Editing a nanobody against a bacterial deaminase

The target is a bacterial deaminase: MTLTQILTDRAPRPMGPYSQAVRLGDMIFVSGQLPLDERGNLIGSGDIRIQTKAVLENLGTILKEAGSSLEKVAKTTVFLANLDDFVAMNEVYAHMFSSPYPARSTVEVSRFPGHILIEIDCIALA

The starting nanobody, numbered sequentially along its chain: QVQLVESGGGSVQAGGSLRLSCAASGVTISTYEMGWFRQAPGKQREFVAAINAADGITYYADSVKGRFTITRDNAKNTMYLQMDSLKPEDTAVYYCNAFRIDPDGRFLDYWGQGTQVTVSS

Backbone model:
Amino acid sequence: MTLTQILTDRAPRPMGPYSQAVRLGDMIFVSGQLPLDERGNLIGSGDIRIQTKAVLENLGTILKEAGSSLEKVAKTTVFLANLDDFVAMNEVYAHMFSSPYPARSTVEVSRFPGHILIEIDCIALA
Amino acid sequence: QVQLVESGGGSVQAGGSLRLSCAASGVTISTYEMGWFRQAPGKQREFVAAINAADGITYYADSVKGRFTITRDNAKNTMYLQMDSLKPEDTAVYYCNAFRIDPDGRFLDYWGQGTQVTVSS
């Protein structure tokens, strides 16, 4: 049983020693997505709603490359710069998924650089 | 050496205006995501306004939309925040920020020392 790399130019490319996503058996593990376009430019500076949408769209794009979709996500981990953004983040998040919703952890991190407010990773069914 | 220097802070009555400046050296602001943040005593630093590096689109926190205007002057390498219709809730230290992800994936994240804005009722 081996890891298979998943990579698409339609989402931010890895900028270090990690894969955009990997497939292991029936599961896909997607690296934490930042609110960047495919060129690495920040989307929605300072706007948690725009950034949440951008991050979830990046996850969806990567999953599509793997033959999956947001509908097959089993787990997300949401990292917020500030927990005061939870309600606004959750409003966007709720529209991007449908029942049954993924399992989820949401935590506040000590710091993101600059204007980044959110990062999300996920595990999905292939 | 990168340096961001805020100026233009001060005390003003509610309903008044102030204009903040952020003079940059060691960076070319047109290539950075430039922004204003503020921090009141005992609170987390919060986003106020930004100009996107790539397309020049501006973003504002809901609490300041319609009252504050962010601009930049690339020739002077200076960013501005025009603050109108000021409220006591706007009282904070205001910081400018220059942010970019370089081609090597490093986060370049520079902050000024801050300038105090005080709005009296």

All structures and binding outcomes here are predictions from a modelled interface, not measurements.

1. Should Y59R with F107W be considered a gain-of-binding variant? Yes, it is predicted to gain binding and becomes the running best. In the binder's CDR2, arginine keeps tyrosine's contact with target G44 and S45 but loses I50, while binder A54 picks up target N41. In CDR3, tryptophan rests on target L34 and P113, as phenylalanine does. Its broader ring may cover this nonpolar patch better, though neither edit is tested alone.

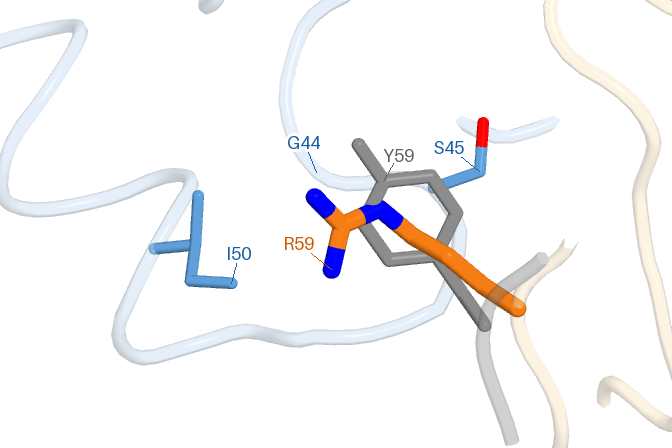
Y59R beside target G44, S45 and I50, with the old side chain gray, the new one orange and target residues blue. These views use one predicted model apiece and draw its polar contacts as dashes; the discussion ignores those that don't recur across predictions.

2. What do A54S, F99K and G105Y do to affinity for the target? They lower predicted affinity sharply and are discarded. In the running best, binder A54 meets target N41, G105 grazes target M15, and F99 lies against target P113, G114 and I116. The variant has no reliable pose. Placing charged lysine on a largely nonpolar surface is a plausible cause, but tyrosine could also crowd the loop at 105.

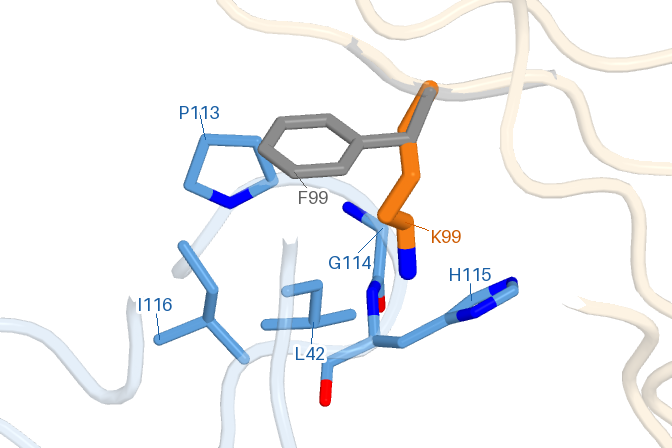
F99K laid onto the earlier pose, with target L42, P113, G114, H115 and I116.

3. How do P103S and D109E alter the interaction between binder and target? The modelled interaction is enhanced, and both edits carry forward. Serine brushes target M15, where proline makes no lasting contact. Glutamate keeps aspartate's contact with target P113 and its hydrogen bond to the G114 backbone. These similar contacts leave the gain unexplained, though a freer loop or a longer reach might contribute.

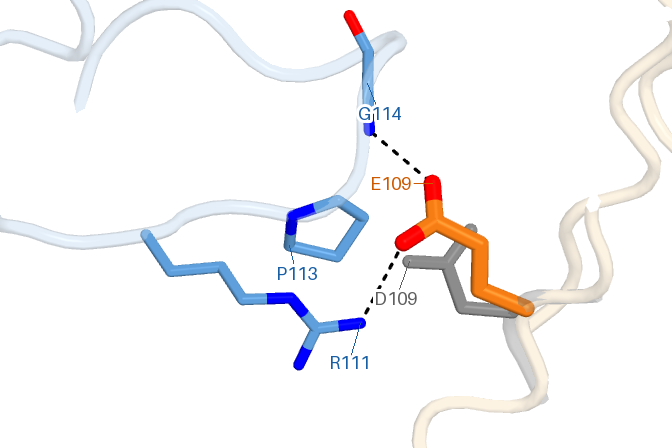
D109E beside target R111, P113 and G114.

4. What do A54I, D102F and D104Q do to binding? They are predicted to impair it severely, so the running best stands. Binder position 54 still meets target N41, and 102 still skims target M15. Glutamine 104 trades a faint M15 contact for packing against target Y18 and hydrogen bonds with Y18 and the G32 backbone. However, binder E33 and R59 lose their hydrogen bonds to target S45, and W107 leaves target L34. Those losses may outweigh the local gains.

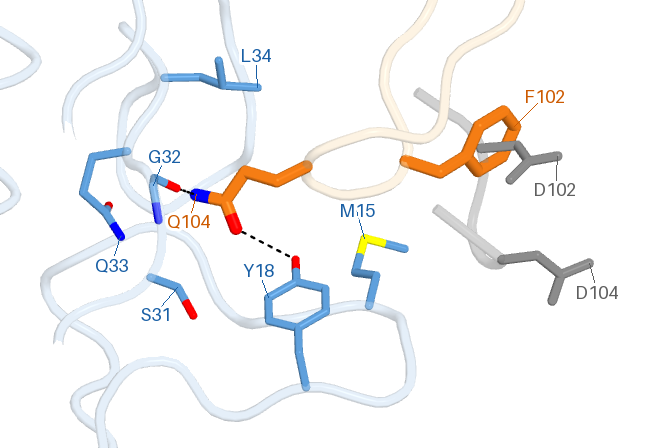
D104Q and D102F, with the old binder laid onto the new pose, near target M15, Y18, G32 and L34.

5. Is the design with E33T, R59M and D104Q a better binder than the running best? Yes, it is predicted to be better and takes over. Threonine loses glutamate's hydrogen bond to target S45 and only grazes L42 and H115. Methionine stays against target G44 and S45, without arginine's S45 backbone bond or D47 salt bridge. Glutamine skims target G16 as well as M15. Binder D55 gains a hydrogen bond to target N41 but nears the like-charged D37. Shedding charged side chains may make it cheaper to strip water from the interface.

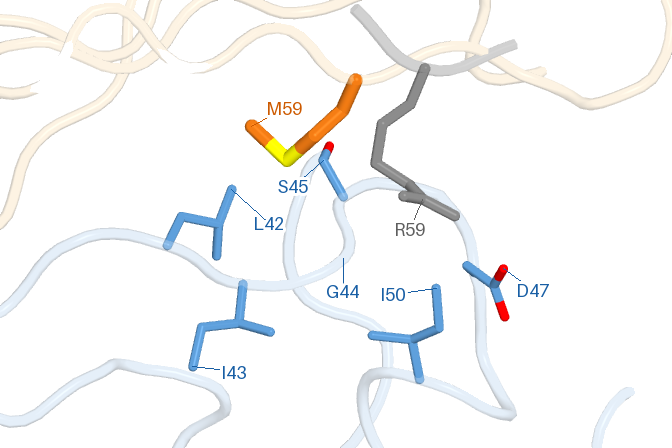
R59M beside target L42, G44, S45 and D47.

6. How do M59R and F99P affect how well the binder recognises the target? Predicted recognition suffers greatly, and neither edit is kept. No dependable pose remains to replace the contacts of M59 with target G44 and S45, or of F99 with target P113, H115 and I116. Earlier designs accommodate R59, so suspicion falls on proline, which removes the aromatic ring and constrains the backbone.

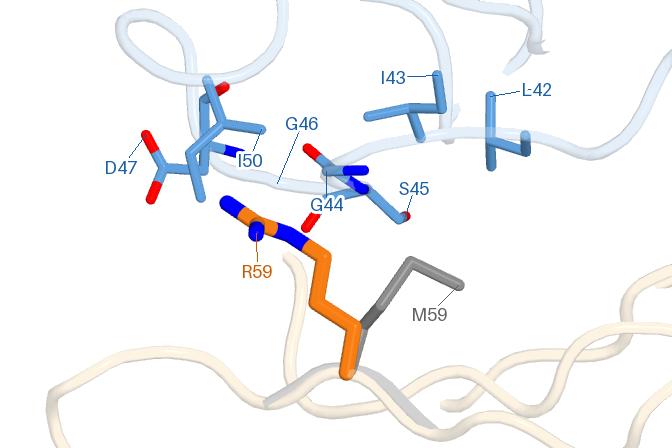
M59R laid onto the earlier pose, with target G44, S45, G46 and D47.

7. Does N52R with W107Y count as a gain-of-binding variant? No, it loses binding in the prediction and is set aside. Arginine preserves asparagine's hydrogen bond to the target's L42 backbone. Tyrosine retains target L34 and P113 but misses F112, which tryptophan reaches. Binder D55 also loses its bond to target N41 while moving clear of D37. Thinner nonpolar coverage or a disturbed CDR2 could explain the decline.

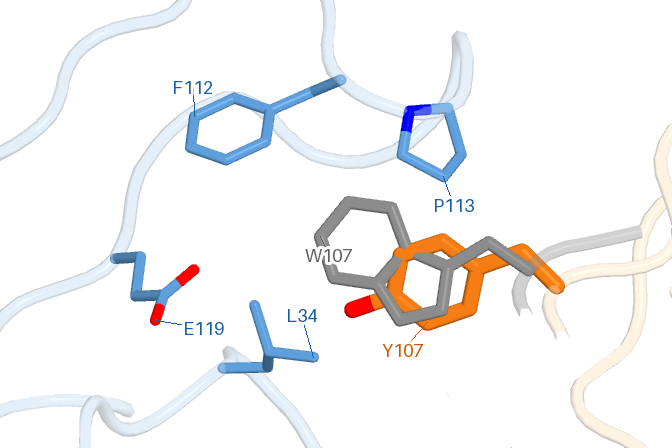
W107Y beside target L34, F112, P113 and E119.

8. What happens to affinity with I101G and S103F? Predicted affinity falls, and the running best stays. Glycine gives up isoleucine's packing against target M15, while phenylalanine makes only glancing contact with M15 and L34, little more than serine offers. Binder G105 loses its backbone hydrogen bond with target M15, although binder F47 gains target H115. The added ring apparently does not compensate for a looser hold around M15.

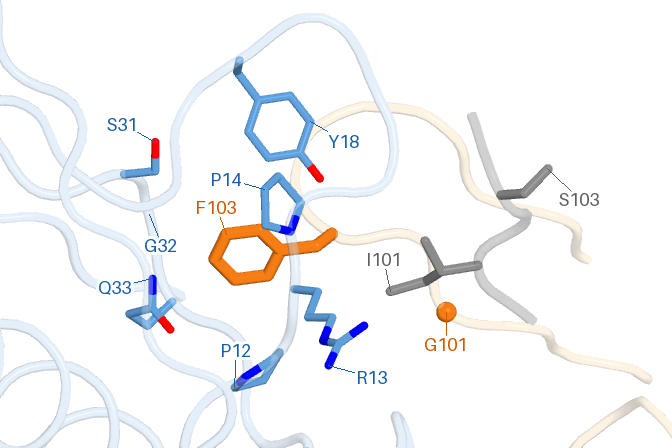
S103F and I101G, with the old binder laid onto the new pose, near target P14, Y18, S31 and G32.

9. How do F99S and W107F change the interaction with the target? The computed interaction is greatly diminished, and both edits are dropped. In the running best, F99 covers target P113, H115 and I116, and W107 covers target L34, F112 and P113. The variant cannot be placed with confidence. Shrinking both side chains around P113 probably removes too much nonpolar surface, with serine the likelier cause because the starting design accommodates F107.

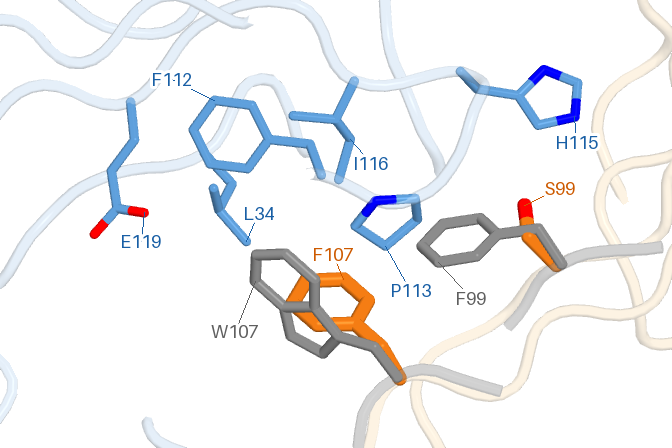
W107F and F99S beside target L34, F112, P113, H115 and I116.

10. What effect do F99W and D102I have on binding? They are expected to impair it heavily and are not retained. Tryptophan keeps target P113, H115 and I116 and adds L42, while isoleucine, like aspartate, only skims target M15. CDR2 gains contacts with target N41 and L42, but hydrogen bonds from binder Q44 to target N82 and from G105 to target M15 disappear. The larger ring may shift the binder, though D102I could share responsibility.

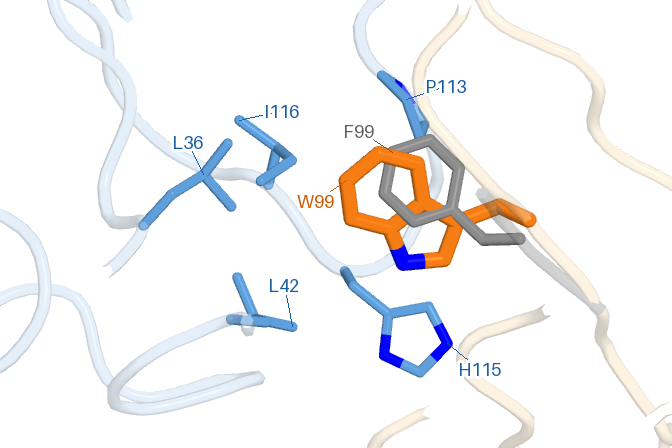
F99W beside target L36, L42, P113, H115 and I116.

11. Does the design with F99N and S103R bind better than the running best? No, it is predicted to be a far poorer binder and goes no further. Asparagine puts a small polar group where phenylalanine meets target P113, H115 and I116. Arginine adds bulk and charge where serine brushes target M15. With no trustworthy pose, the new contacts are unknown, but the result echoes the other designs with polar residues at 99.

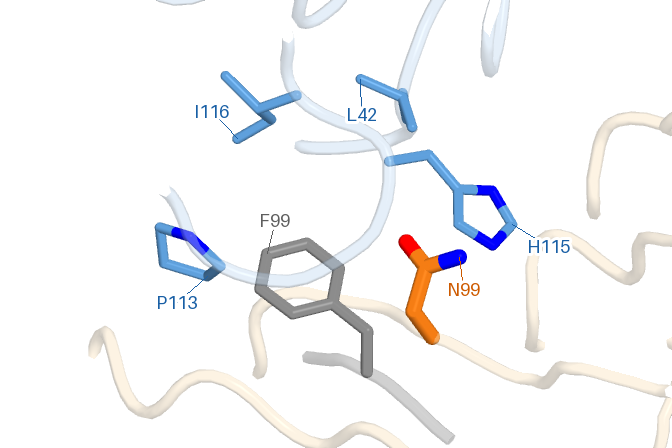
F99N beside target L42, P113, H115 and I116.

12. What do N52G and E109L mean for recognition of the target? Modelled recognition suffers badly, so both are left behind. Binder N52 hydrogen-bonds to the target backbone at L42, and E109 does so at G114 while touching P113. Neither glycine nor leucine has a side chain able to make such bonds. That may be why no convincing pose emerges, although the edits' effects cannot be separated.

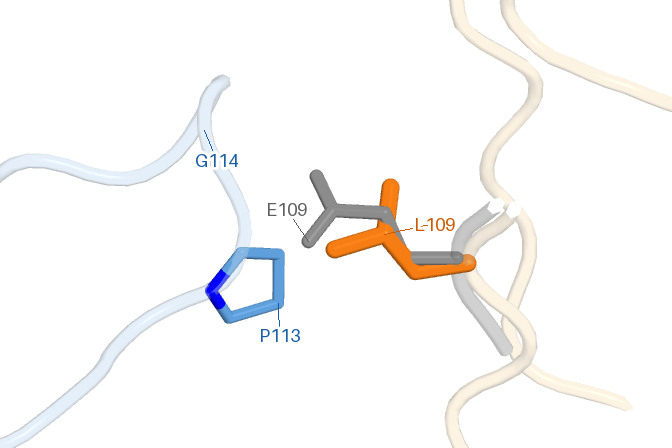
E109L laid onto the earlier pose, with target P113 and G114.

13. Should A54I with D102F be considered a gain-of-binding variant? Yes, it gains predicted binding and becomes the running best. Isoleucine reaches target R39, whereas alanine only grazes N41. Phenylalanine lightly touches target Y18 as well as M15. Binder F47, N52 and D55 add contacts with target H115, L42 and N41 respectively, while G105 loses its bond to target M15 and W107 leaves target L34. This sequence differs from design 4 only in having T33 and M59, so the value of these edits appears to depend on their background.

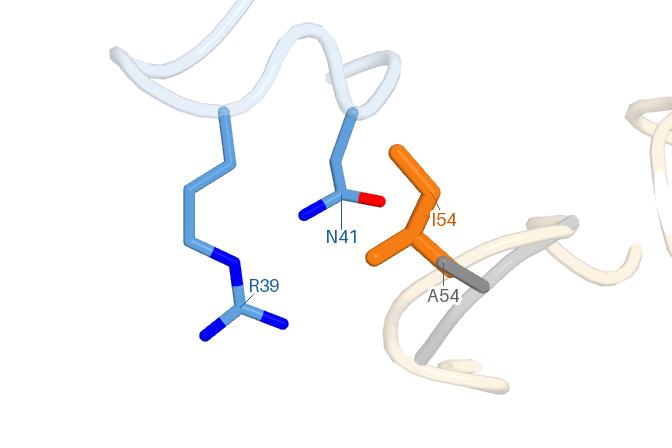
A54I beside target R39 and N41.

14. What do I54N and M59H do to affinity? They lower it in the model and are not adopted. Asparagine loses isoleucine's contact with target R39 and merely brushes N41. Histidine keeps target G44 and S45 but lacks methionine's reach to L42. The contacts just gained by binder F47, N52 and D55 also vanish, suggesting that isoleucine and methionine together seat CDR2 better against this target loop.

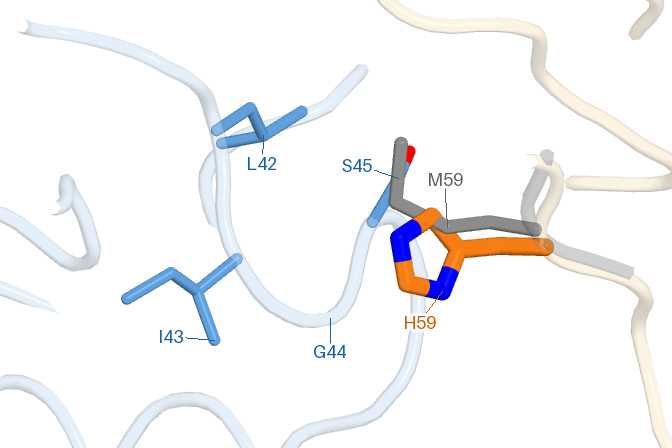
M59H beside target L42, I43, G44 and S45.

15. How do M59Y and W107I alter the interaction? The predicted interaction is much diminished, and the running best holds. Tyrosine exchanges target L42 for I43 and hydrogen-bonds to the G44 backbone. Isoleucine keeps target P113 but loses F112. Binder Q104 gains a backbone bond with target M15, yet binder F47, N52 and D55 again lose their added contacts. The new hydrogen bonds seem insufficient to offset the lost packing.

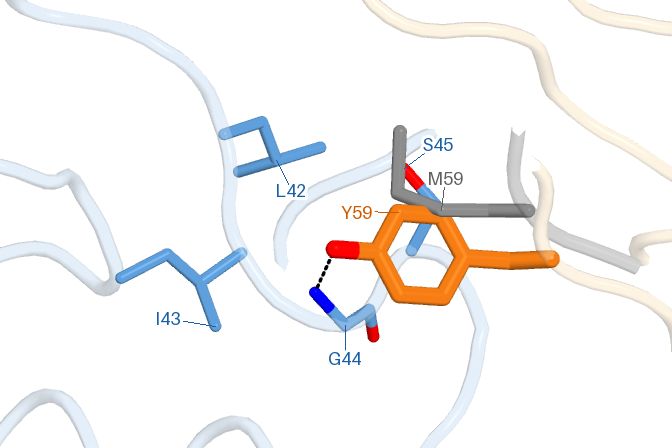
M59Y beside target L42, I43, G44 and S45.

16. What do D55N and F99L do to binding? They leave predicted binding about the same and are not carried forward. Asparagine removes the like-charge pairing with target D37 and stays against N41, though it loses a side-chain hydrogen bond there. Leucine holds target P113 and H115 but not L42 or I116, and binder I101 loses target L34. Leucine may be an adequate nonpolar substitute, or relief of repulsion may mask its cost.

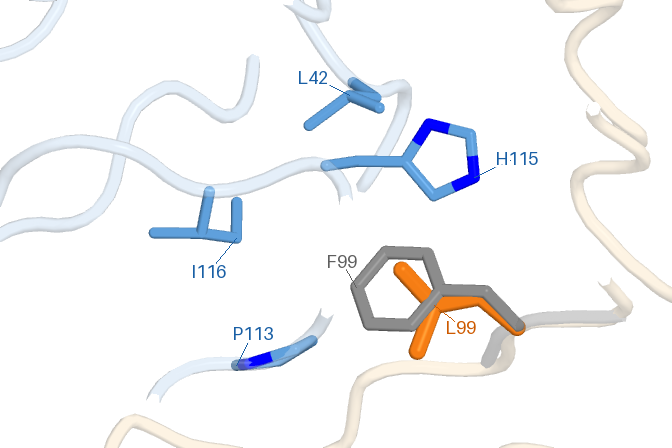
F99L beside target L42, P113, H115 and I116.

17. Is the design with I54V, F99D and I101Y a better binder than the running best? No, it is computed to be far poorer and is discarded. The edits affect I54 against target R39, F99 against target L42, P113, H115 and I116, and I101 against target L34 and L36. No reliable pose results. Burying aspartate in phenylalanine's place is probably costly, though the other edits may contribute.

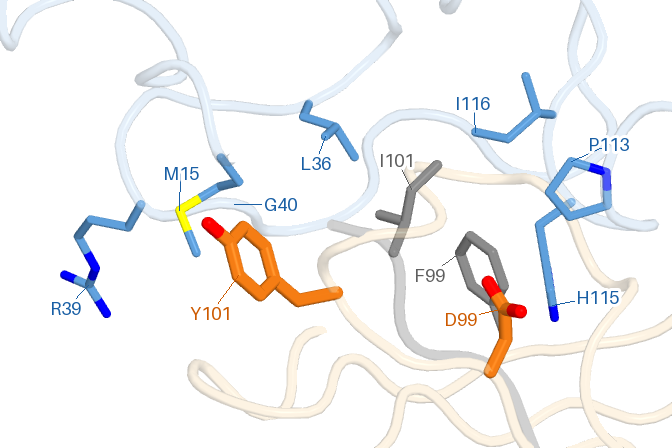
I101Y and F99D laid onto the earlier pose, with target M15, L36, P113, H115 and I116.

The best design overall is design 13, predicted to bind far better than the start. It carries E33T, A54I, Y59M, D102F, P103S, D104Q, F107W and D109E: QVQLVESGGGSVQAGGSLRLSCAASGVTISTYTMGWFRQAPGKQREFVAAINAIDGITMYADSVKGRFTITRDNAKNTMYLQMDSLKPEDTAVYYCNAFRIFSQGRWLEYWGQGTQVTVSS

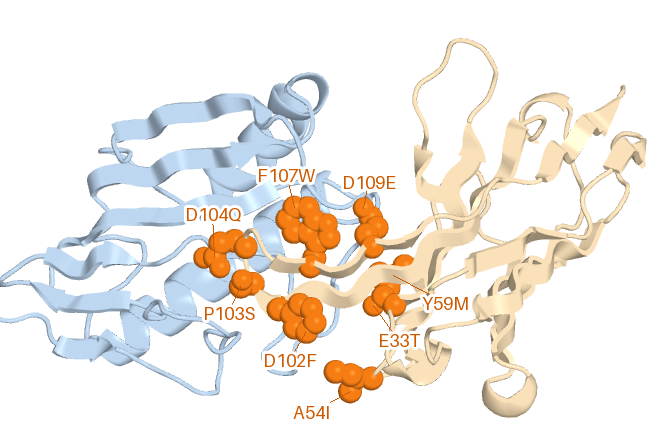
The final complex, with the target pale blue, the binder pale orange and side chains that differ from the start as orange spheres.

What does this target want from a binder? The predictions favor nonpolar CDR3 side chains around target P113 and the nearby leucines: phenylalanine at 99, with leucine a possible substitute, tryptophan at 107 reaching target F112, and isoleucine at 101 against target L34 and L36. Framework residues F37 and F47 add cover at target H115. In CDR2, they favor isoleucine at 54 against target R39, in combination with flexible, uncharged methionine at 59 along target L42 to S45 and threonine at CDR1 position 33.

Around this packing, the predictions favor polar partners: binder N52 and E109 for the target backbone at L42 and G114, N97 for target H115, D55 for target N41, and Q104 for target Y18 and G32. Because edits come in groups, each individual preference is an inference. The predictions argue against polar or charged residues and proline at 99, and possibly tryptophan there. They also disfavor smaller side chains at 107, glycine at 101, and removing the hydrogen-bonding groups at 52 and 109 together.